# Mutating a minibinder against a Curtobacterium protein

The target was a pyridoxamine 5'-phosphate oxidase family protein from Curtobacterium: MVNHHGVARSTPEMLDPASPAVALEPYQCWTRLQTSRTGRIVTVESGAIEIRPVNFALDGHTIVFDTSSEVVRSAAAEHRPVVFEVDEHDGWSVWSVIVRGSIAETDNFELPEGTQLHSMLPTVKRTRLRLTPEEITGRLFDQAP

The starting design was a 64-residue minibinder: SDEEEEIFERLREMFRRMGLSLDLFYALRRLFPEFFREEFEELRRRGATLRVRYDGRTVELRAR

Folding the sequences together gives this model.
């Protein structure tokens, strides 16, 4: 299994559409997301792809996170599409969930206790955003014996 | 096009090296024609550079 920093391995089995993997139904994707607290927001501005790790919480079938990234904030303001992704091991298997959608500012959601932004610097601007999904997909790979 | 495929292959290799999910790569590749049509037309025409910002680093990818 792949590939977080400090775990050096090939990921072709997880990410090849021909790999033996089970497609997750949307409710299974949401169930998996509830077991995680970190993911990645992906946006694009001026030909640059921005990939930002974020702590997140679920509010029903929406994803709430705080960000200090000006690129992510501008994607919200300009209604540019974003992608959100989580992948994790759950002991005997690897799973991934990908959410495509739009983000907008929100100010009426309290993050669950224990959810933290990465930065605590006093000069860092923080904006709370909500991702409204347009598509959610996921895959599950069992690790071979 | 050859140039477009080369940029995507370099992006895929970058994702592998940096420990990013290749499921994420394939999702972005599927969405790139809608998000990046003008940029990829310019890349095809001029060999422009795609930039990726991740983990405080910027990586530039070129077709050639």
């Amino acid at each position: 299994m792949v590939n977080h920093h400090g775990v050096a391995r090939s990921t072709p089995e997880m990410l090849d559409p021909a790999s033996p993997a089970v497609a997750l139904e949307p409710y299974q994707c949401w169930t998996r997301l509830q077991t995680s607290r970190t993911g990645r927001i992906v946006t694009v501005e001026s030909g640059a792809i921005e990939i930002r790790p974020v702590n997140f919480a679920l509010d029903g079938h929406t994803i709430v996170f705080d960000t200090s990234s000006e690129v992510v904030r501008s994607a919200a303001a300009e209604h540019r599409p974003v992608v959100f992704e989580v992948d994790e091991h759950d002991g005997w298997s690897v799973w991934s969930v990908i959410v495509r959608g739009s983000i907008a500012e929100t100010d009426n959601f309290e993050l669950p206790e224990g959810t933290q932004l990465h930065s605590m610097l006093p000069t860092v601007k923080r904006t709370r955003l909500r991702l409204t999904p347009e598509e959610i997909t996921g895959r599950l790979f069992d690790q071979a014996p | 096009s050859d140039e477009e495929e080369e940029i995507f292959e370099r992006l895929r290799e970058m994702f592998r090296r940096m420990g990013l999910s290749l499921d994420l790569f394939y999702a972005l590749r599927r969405l790139f024609p809608e998000f990046f049509r003008e940029e990829f037309e310019e890349l095809r025409r001029r060999g422009a550079t795609l930039r990726v910002r991740y983990d405080g680093r910027t990586v530039e990818l070129r077709a050639r």

The site lay mostly on the target's β-strands. The binder's first strand paired with the backbone of target G47, I49 and I51, while its second helix covered a hydrophobic patch formed by target V42, V83 and I98. From that helix, binder D23 and R30 formed salt bridges with target R139 and E135, respectively. The following loop and third helix rested against target V44, G47, I49 and P81.

Every structure here, and every gain, loss or tie in binding, was computed rather than measured. Each mutant was built from the current lead, meaning the best design up to that point, and compared with it. Mutations always refer to the binder.

## The paired strand and the end of helix 2

Next to the starting design, the R53T mutant was predicted to bind about equally well. Arginine at this strand position had lain against target E50 and formed a salt bridge with it. Threonine gave that up but kept the backbone hydrogen bonds to target I49 and I51. Nearby, binder Y54 and D55 reached target P53, and D55 added a backbone bond to target I51. Either the salt bridge mattered little or these contacts made up for it. The mutation was not kept.

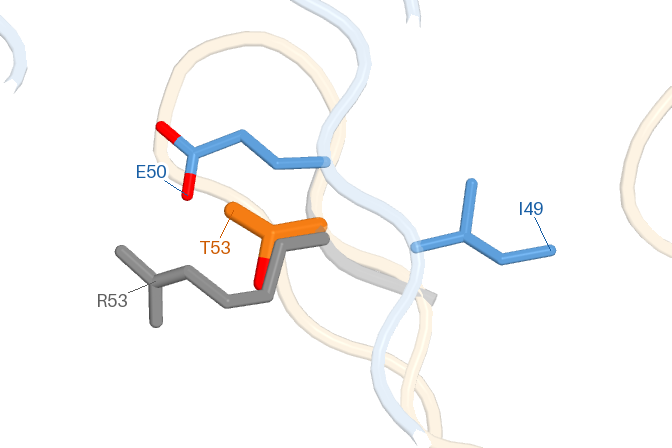
R53T beside target I49 and E50, with the old side chain in gray, the new one in orange and target residues in blue. In every panel, a dashed line is a polar contact in that particular model; only those that persist from model to model count as bonds in the text.

The L31F mutant bound the target better in the predictions. Leucine, at the end of helix 2, had touched only target R100. Phenylalanine kept that contact and extended to target V83 and E135, while binder D55 settled against target P53. The broad ring probably covered more of the valine and of the nonpolar stems of the charged residues. This mutant became the current lead.

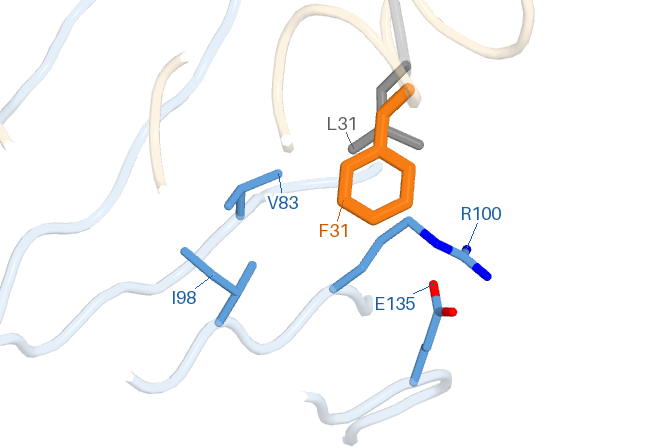
L31F among target V83, I98, R100 and E135.

## Helix 2 and the adjoining loop

F32Y/E39P greatly weakened predicted binding. In the loop after helix 2, F32 had rested on target V44. Tyrosine did so too, while adding contact with target V83 and a hydrogen bond to the backbone of target P81. In helix 3, E39 had only grazed target S46 and G47, and proline made no lasting contact. Proline can disrupt a helix and a hydroxyl is costly to bury, so either mutation could have outweighed the new contacts.

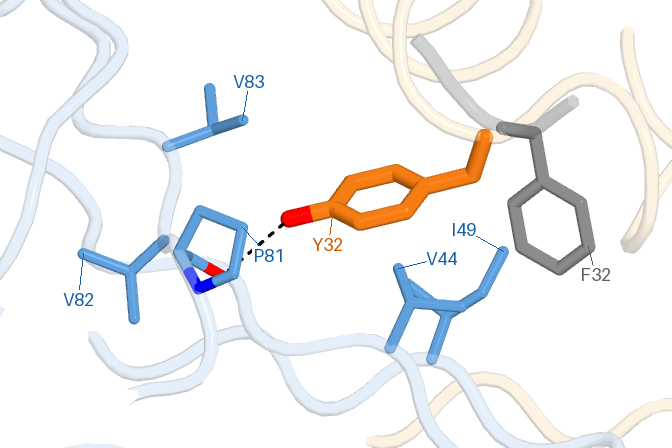
F32Y near target V44, I49, P81, V82 and V83.

Compared with the current lead, A27V/F31S was predicted to bind worse. Valine at position 27 kept alanine's contact with target I98 and also reached target V83. One helical turn along, serine only brushed target V83 and R100, where the ring had sat firmly. Losing that cover is a plausible cause, although neither mutation was tested alone.

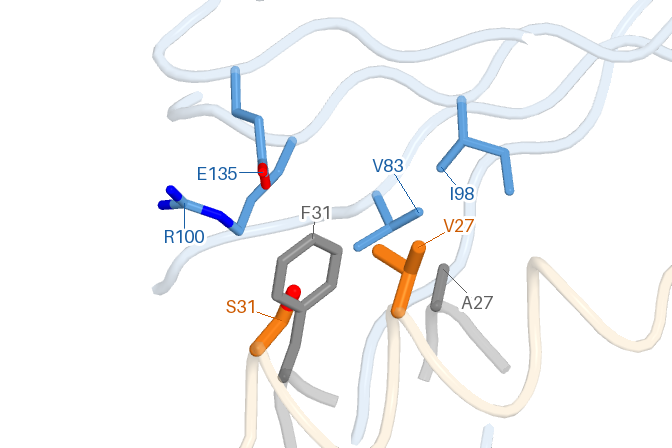
A27V and F31S with target V83, I98, R100 and E135.

The F32D mutant had far worse predicted binding. Aspartate lost the loop's contact with target V44 and found no stable replacement, and the neighboring binder F31 lost contact with target E135. This single mutation showed that position 32 mattered, presumably because a short, charged side chain prefers water to a hydrophobic surface.

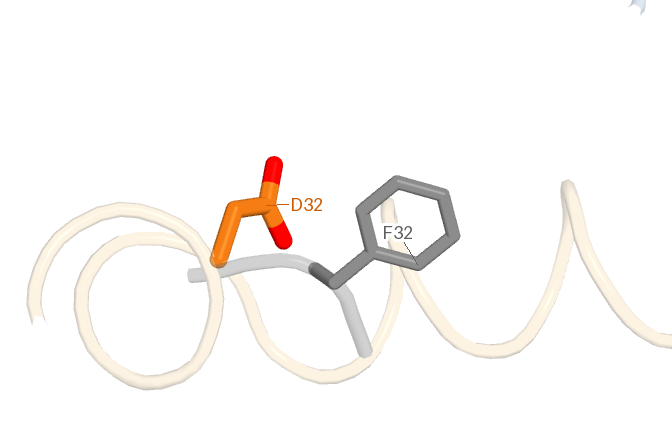
F32D, with the old binder superimposed on the new pose and no target residue near enough to draw.

R30N/F32S sharply reduced computed binding. It removed both the helix 2 arginine that paired with target E135 and the loop ring that lay on target V44. The mutant could not be placed reliably on the target, so its contacts are unknown, and the damage cannot be divided between the mutations.

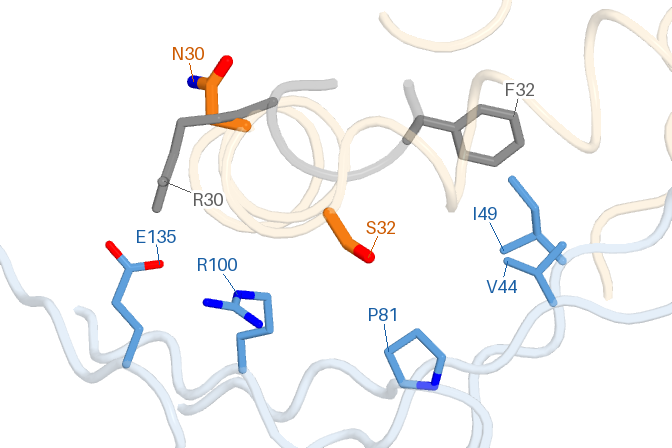
R30N and F32S superimposed on the earlier design's pose, near target V44, I49, P81, R100 and E135.

Relative to the current lead, D23K/D55G was expected to bind worse. Early in helix 2, D23 had hydrogen-bonded to target S96 and paired with target R139. Lysine lost these interactions and put a positive charge beside that arginine. Glycine, in the loop after strand 1, loosened the contact with target P53. Charge repulsion is a likely explanation, but a more flexible loop may have contributed.

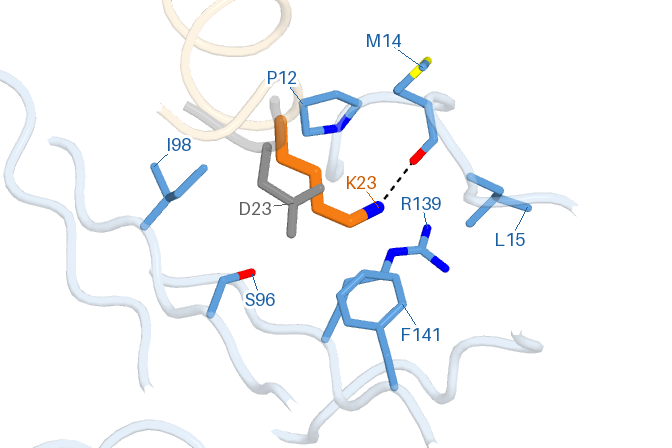
D23K and its target surroundings, including S96, I98 and R139.

The F32Q/D55L mutant also bound worse in the calculations. Glutamine still touched target V44 and leucine still touched target P53, while binder Y54 gained a hydrogen bond to target R40. The contacts alone did not explain the decline, though a polar amide may be a poor substitute for a ring against valine. The L31F design remained the current lead.

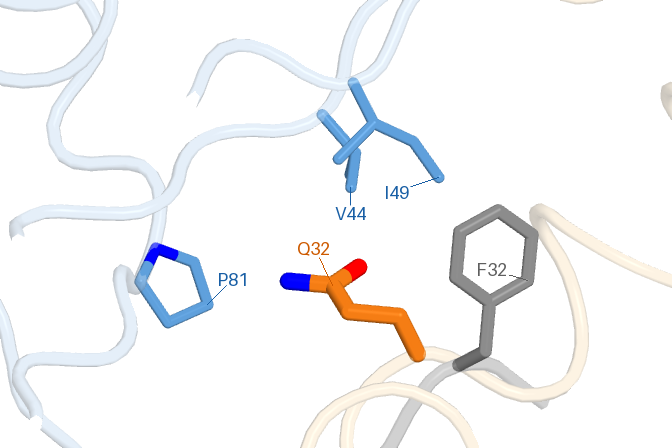
F32Q beside target V44, I49 and P81.

## Strand 1 and its neighbors

E39D/L50M weakened predicted binding by a wide margin. The shorter aspartate in helix 3 turned a glancing contact into packing against target S46 and a hydrogen bond to the backbone of target G47. In strand 1, however, leucine had lain on target G47 and I49, whereas methionine only skimmed the glycine. The lost hydrophobic packing may have been worth more than the new polar bond.

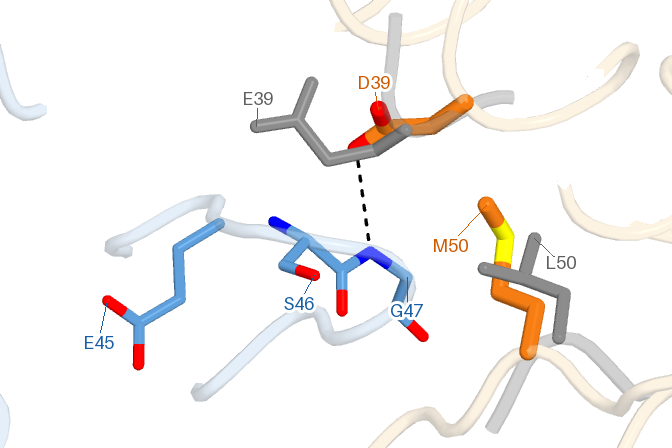
E39D and L50M near target E45, S46 and G47, with the old binder superimposed on the new pose.

Against the current lead, T49V/Y54S was predicted to bind better. Just before strand 1, valine grazed target G47 as threonine had. Within the strand, serine kept tyrosine's contact with target I51, and binder D55 eased away from target P53. These contacts offer no clear reason for the gain, and neither mutation can be credited alone. Both were carried forward with L31F in the new current lead.

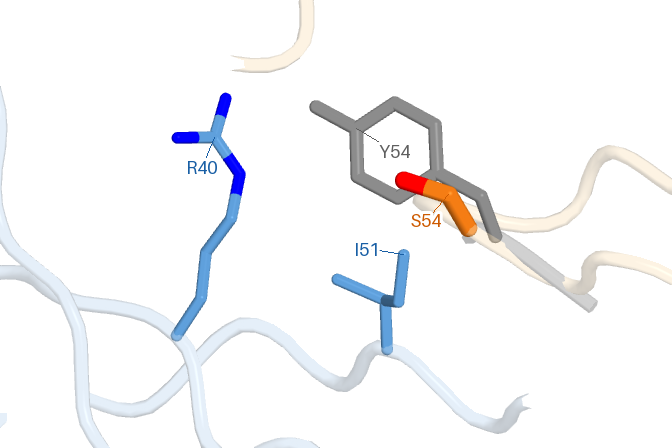
Y54S beside target R40 and I51.

The D55E mutant had about the same predicted affinity. Aspartate in this loop had made only faint contact with target I51 and P53, and the longer glutamate reached target R40 to form a salt bridge. Such a pair may gain little once the costs of shedding water and fixing flexible side chains are paid. D55E was not retained.

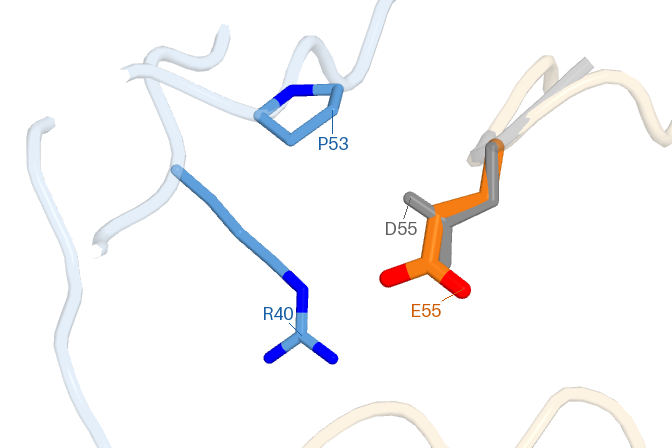
D55E with target R40 and P53.

## The helical face of the binder

F31Q/R53T lowered predicted affinity. Glutamine stayed against target V83 and R100 and added hydrogen bonds to target R100 and E135. Threonine again preserved the strand pairing but lost the salt bridge to target E50, and binder L24 lost contact with target I98. Since R53T had been neutral in the starting design, suspicion falls on F31Q, whose polar bonds may not have repaid the loss of the ring.

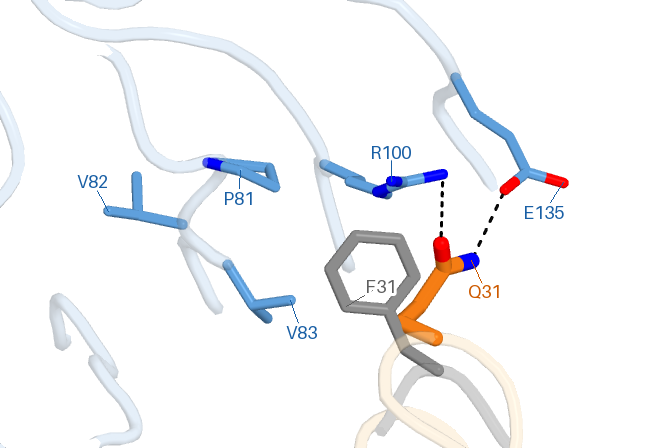
F31Q among target P81, V82, V83, R100 and E135.

Next to the current lead, F31Y/F35Y was computed to bind far worse. Tyrosine at position 31 hydrogen-bonded to target E135 but left target V83. In helix 3, F35 had rested on target V44, E45 and I49; tyrosine lost the isoleucine and bonded to the backbone of target E45 and A48. Both positions exchanged a hydrophobic contact for polar ones, apparently a poor trade overall.

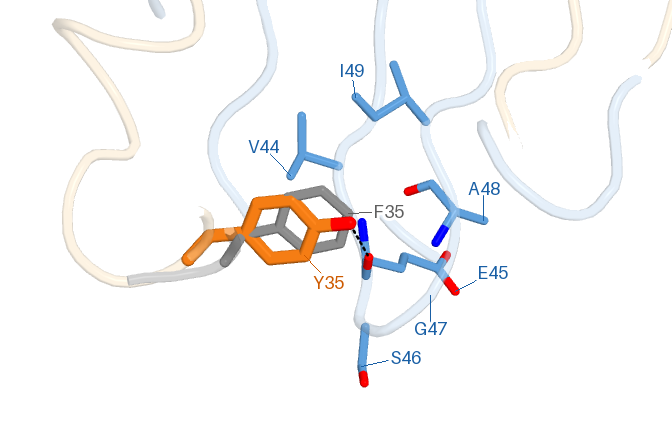
F35Y along the target segment from V44 to I49.

The F32D mutant, now made from the newer lead, was again predicted to bind far worse. In this background the loop phenylalanine had nestled among target V44, P81 and V83. With aspartate, no dependable binding arrangement emerged. The repeat strengthened the inference that this patch needs a nonpolar partner.

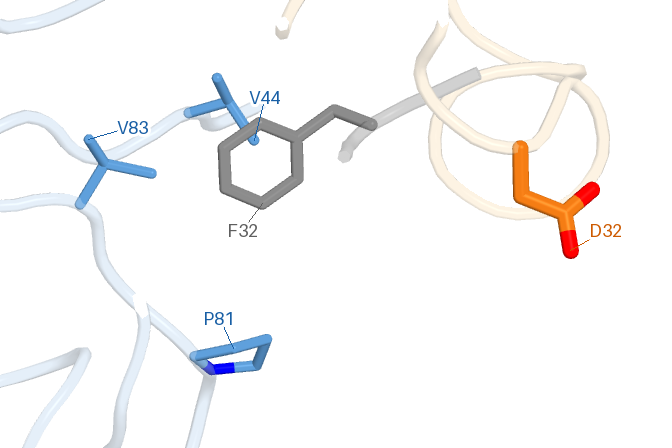
F32D superimposed on the earlier design's pose, beside target V44, P81 and V83.

L20R/L24F severely weakened modelled binding. L20, in the loop before helix 2, had touched target R40 and I51, while L24 in the helix had lain on target V42, E85 and I98. The mutant's position was too uncertain to assign contacts. The new arginine could have been repelled by target R40, the ring could have been too bulky for the leucine's space, or both.

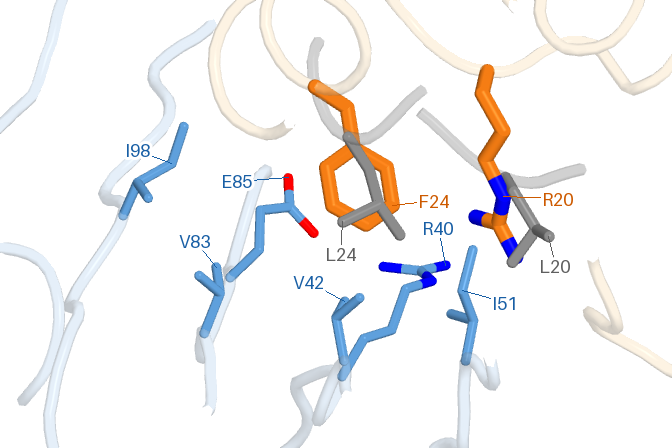
L20R and L24F with target R40, V42, I51, V83, E85 and I98.

Compared with the current lead, F32W was expected to bind far worse. Tryptophan kept target V44 and V83 and spread onto target V42, T43 and V82, but left target P81. Binder L24 also lost contact with target I98. The larger ring may have shifted the binder out of its preferred seating, an example of how touching more residues need not mean a better fit.

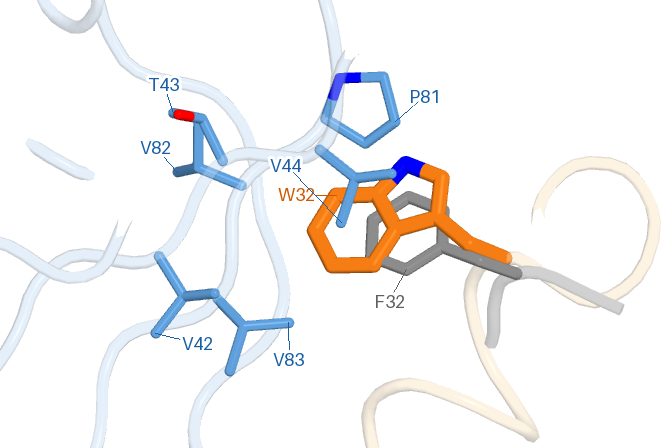
F32W near target V42 to V44 and P81 to V83, with the old binder superimposed on the new pose.

The L24M/F35Y mutant bound far worse in the predictions. Methionine kept target V42 and E85 but traded target I98 for R40 and I51. Tyrosine left target V44, E45 and I49 for P81. Binder L28 also lost its contact with target V83, suggesting that the pair had rearranged the hydrophobic face unfavorably.

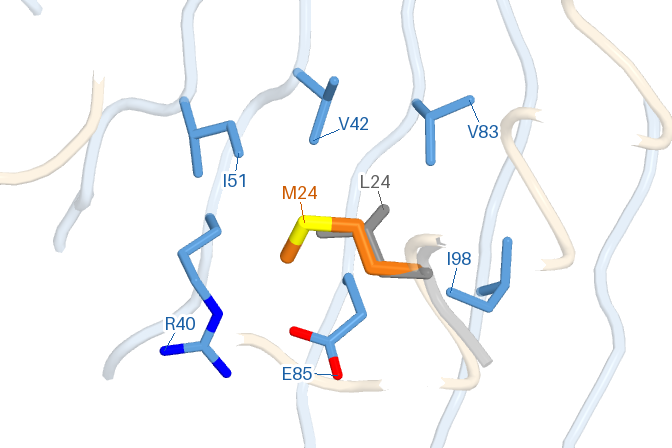
L24M among target R40, V42, I51, V83, E85 and I98.

F35Y/R53T caused a large drop in predicted binding. This time tyrosine kept the contacts with target V44, E45 and I49 while bonding to the backbone of target E45 and A48. Threonine maintained the strand pairing and touched target E50 without a salt bridge, and binder L24 again lost target I98. These modest changes do not fully explain the drop. Still, every mutant containing F35Y fared far worse, and R53T alone had earlier been neutral, which points toward the added hydroxyl.

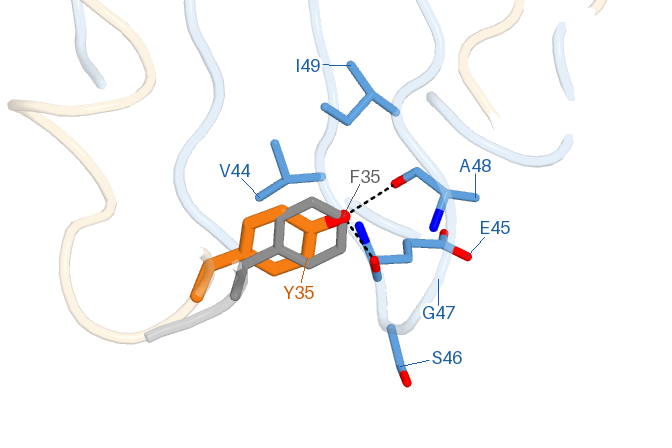
F35Y beside target V44, E45, S46, G47, A48 and I49.

Relative to the current lead, R30F was predicted to bind far worse. The helix 2 arginine had formed a salt bridge with target E135, whereas phenylalanine found no consistent partner, and binder L24 lost contact with target I98. A ring had helped at the adjacent position 31, but position 30 appeared to need a long, positively charged side chain.

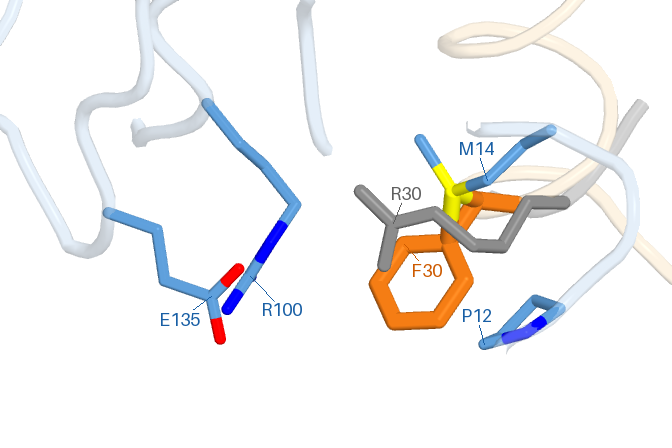
R30F near target P12, M14, R100 and E135.

## The interface as a whole

The best design was L31F/T49V/Y54S, which had a confidently modelled interface and was predicted to bind far better than the starting design.

Its sequence was: SDEEEEIFERLREMFRRMGLSLDLFYALRRFFPEFFREEFEELRRRGAVLRVRSDGRTVELRAR

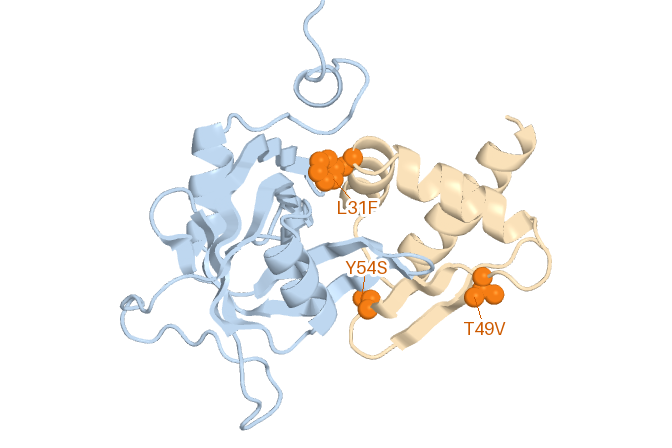
The final complex, with the target in pale blue, the binder in pale orange and the L31F, T49V and Y54S side chains as orange spheres.

The predictions favored a closely fitted hydrophobic face, with binder F31 on target V83 and R100, binder F32 among target V44, P81 and V83, and binder F35 on target V44 and I49. Position 32 gave the clearest evidence, accepting neither aspartate nor the larger tryptophan. Mutants with tyrosine or smaller polar residues at these positions all fared worse, even with new hydrogen bonds, although most carried a second mutation. Paired mutations also suggested keeping leucine at binder positions 20, 24 and 50.

Around that face, the predictions favored complementary charges on helix 2: binder R30 opposite target E135 and, less certainly, binder D23 opposite target R139. Salt bridges from binder positions 53 and 55 made little apparent difference. The strand kept its backbone pairing with target G47, I49 and I51, and valine at binder position 49 with serine at 54 was preferred as a pair.

The changes to avoid, on this computed evidence, were extra bulk or polarity in the hydrophobic face, loss of the helix 2 charge pairs and, possibly, proline within helix 3.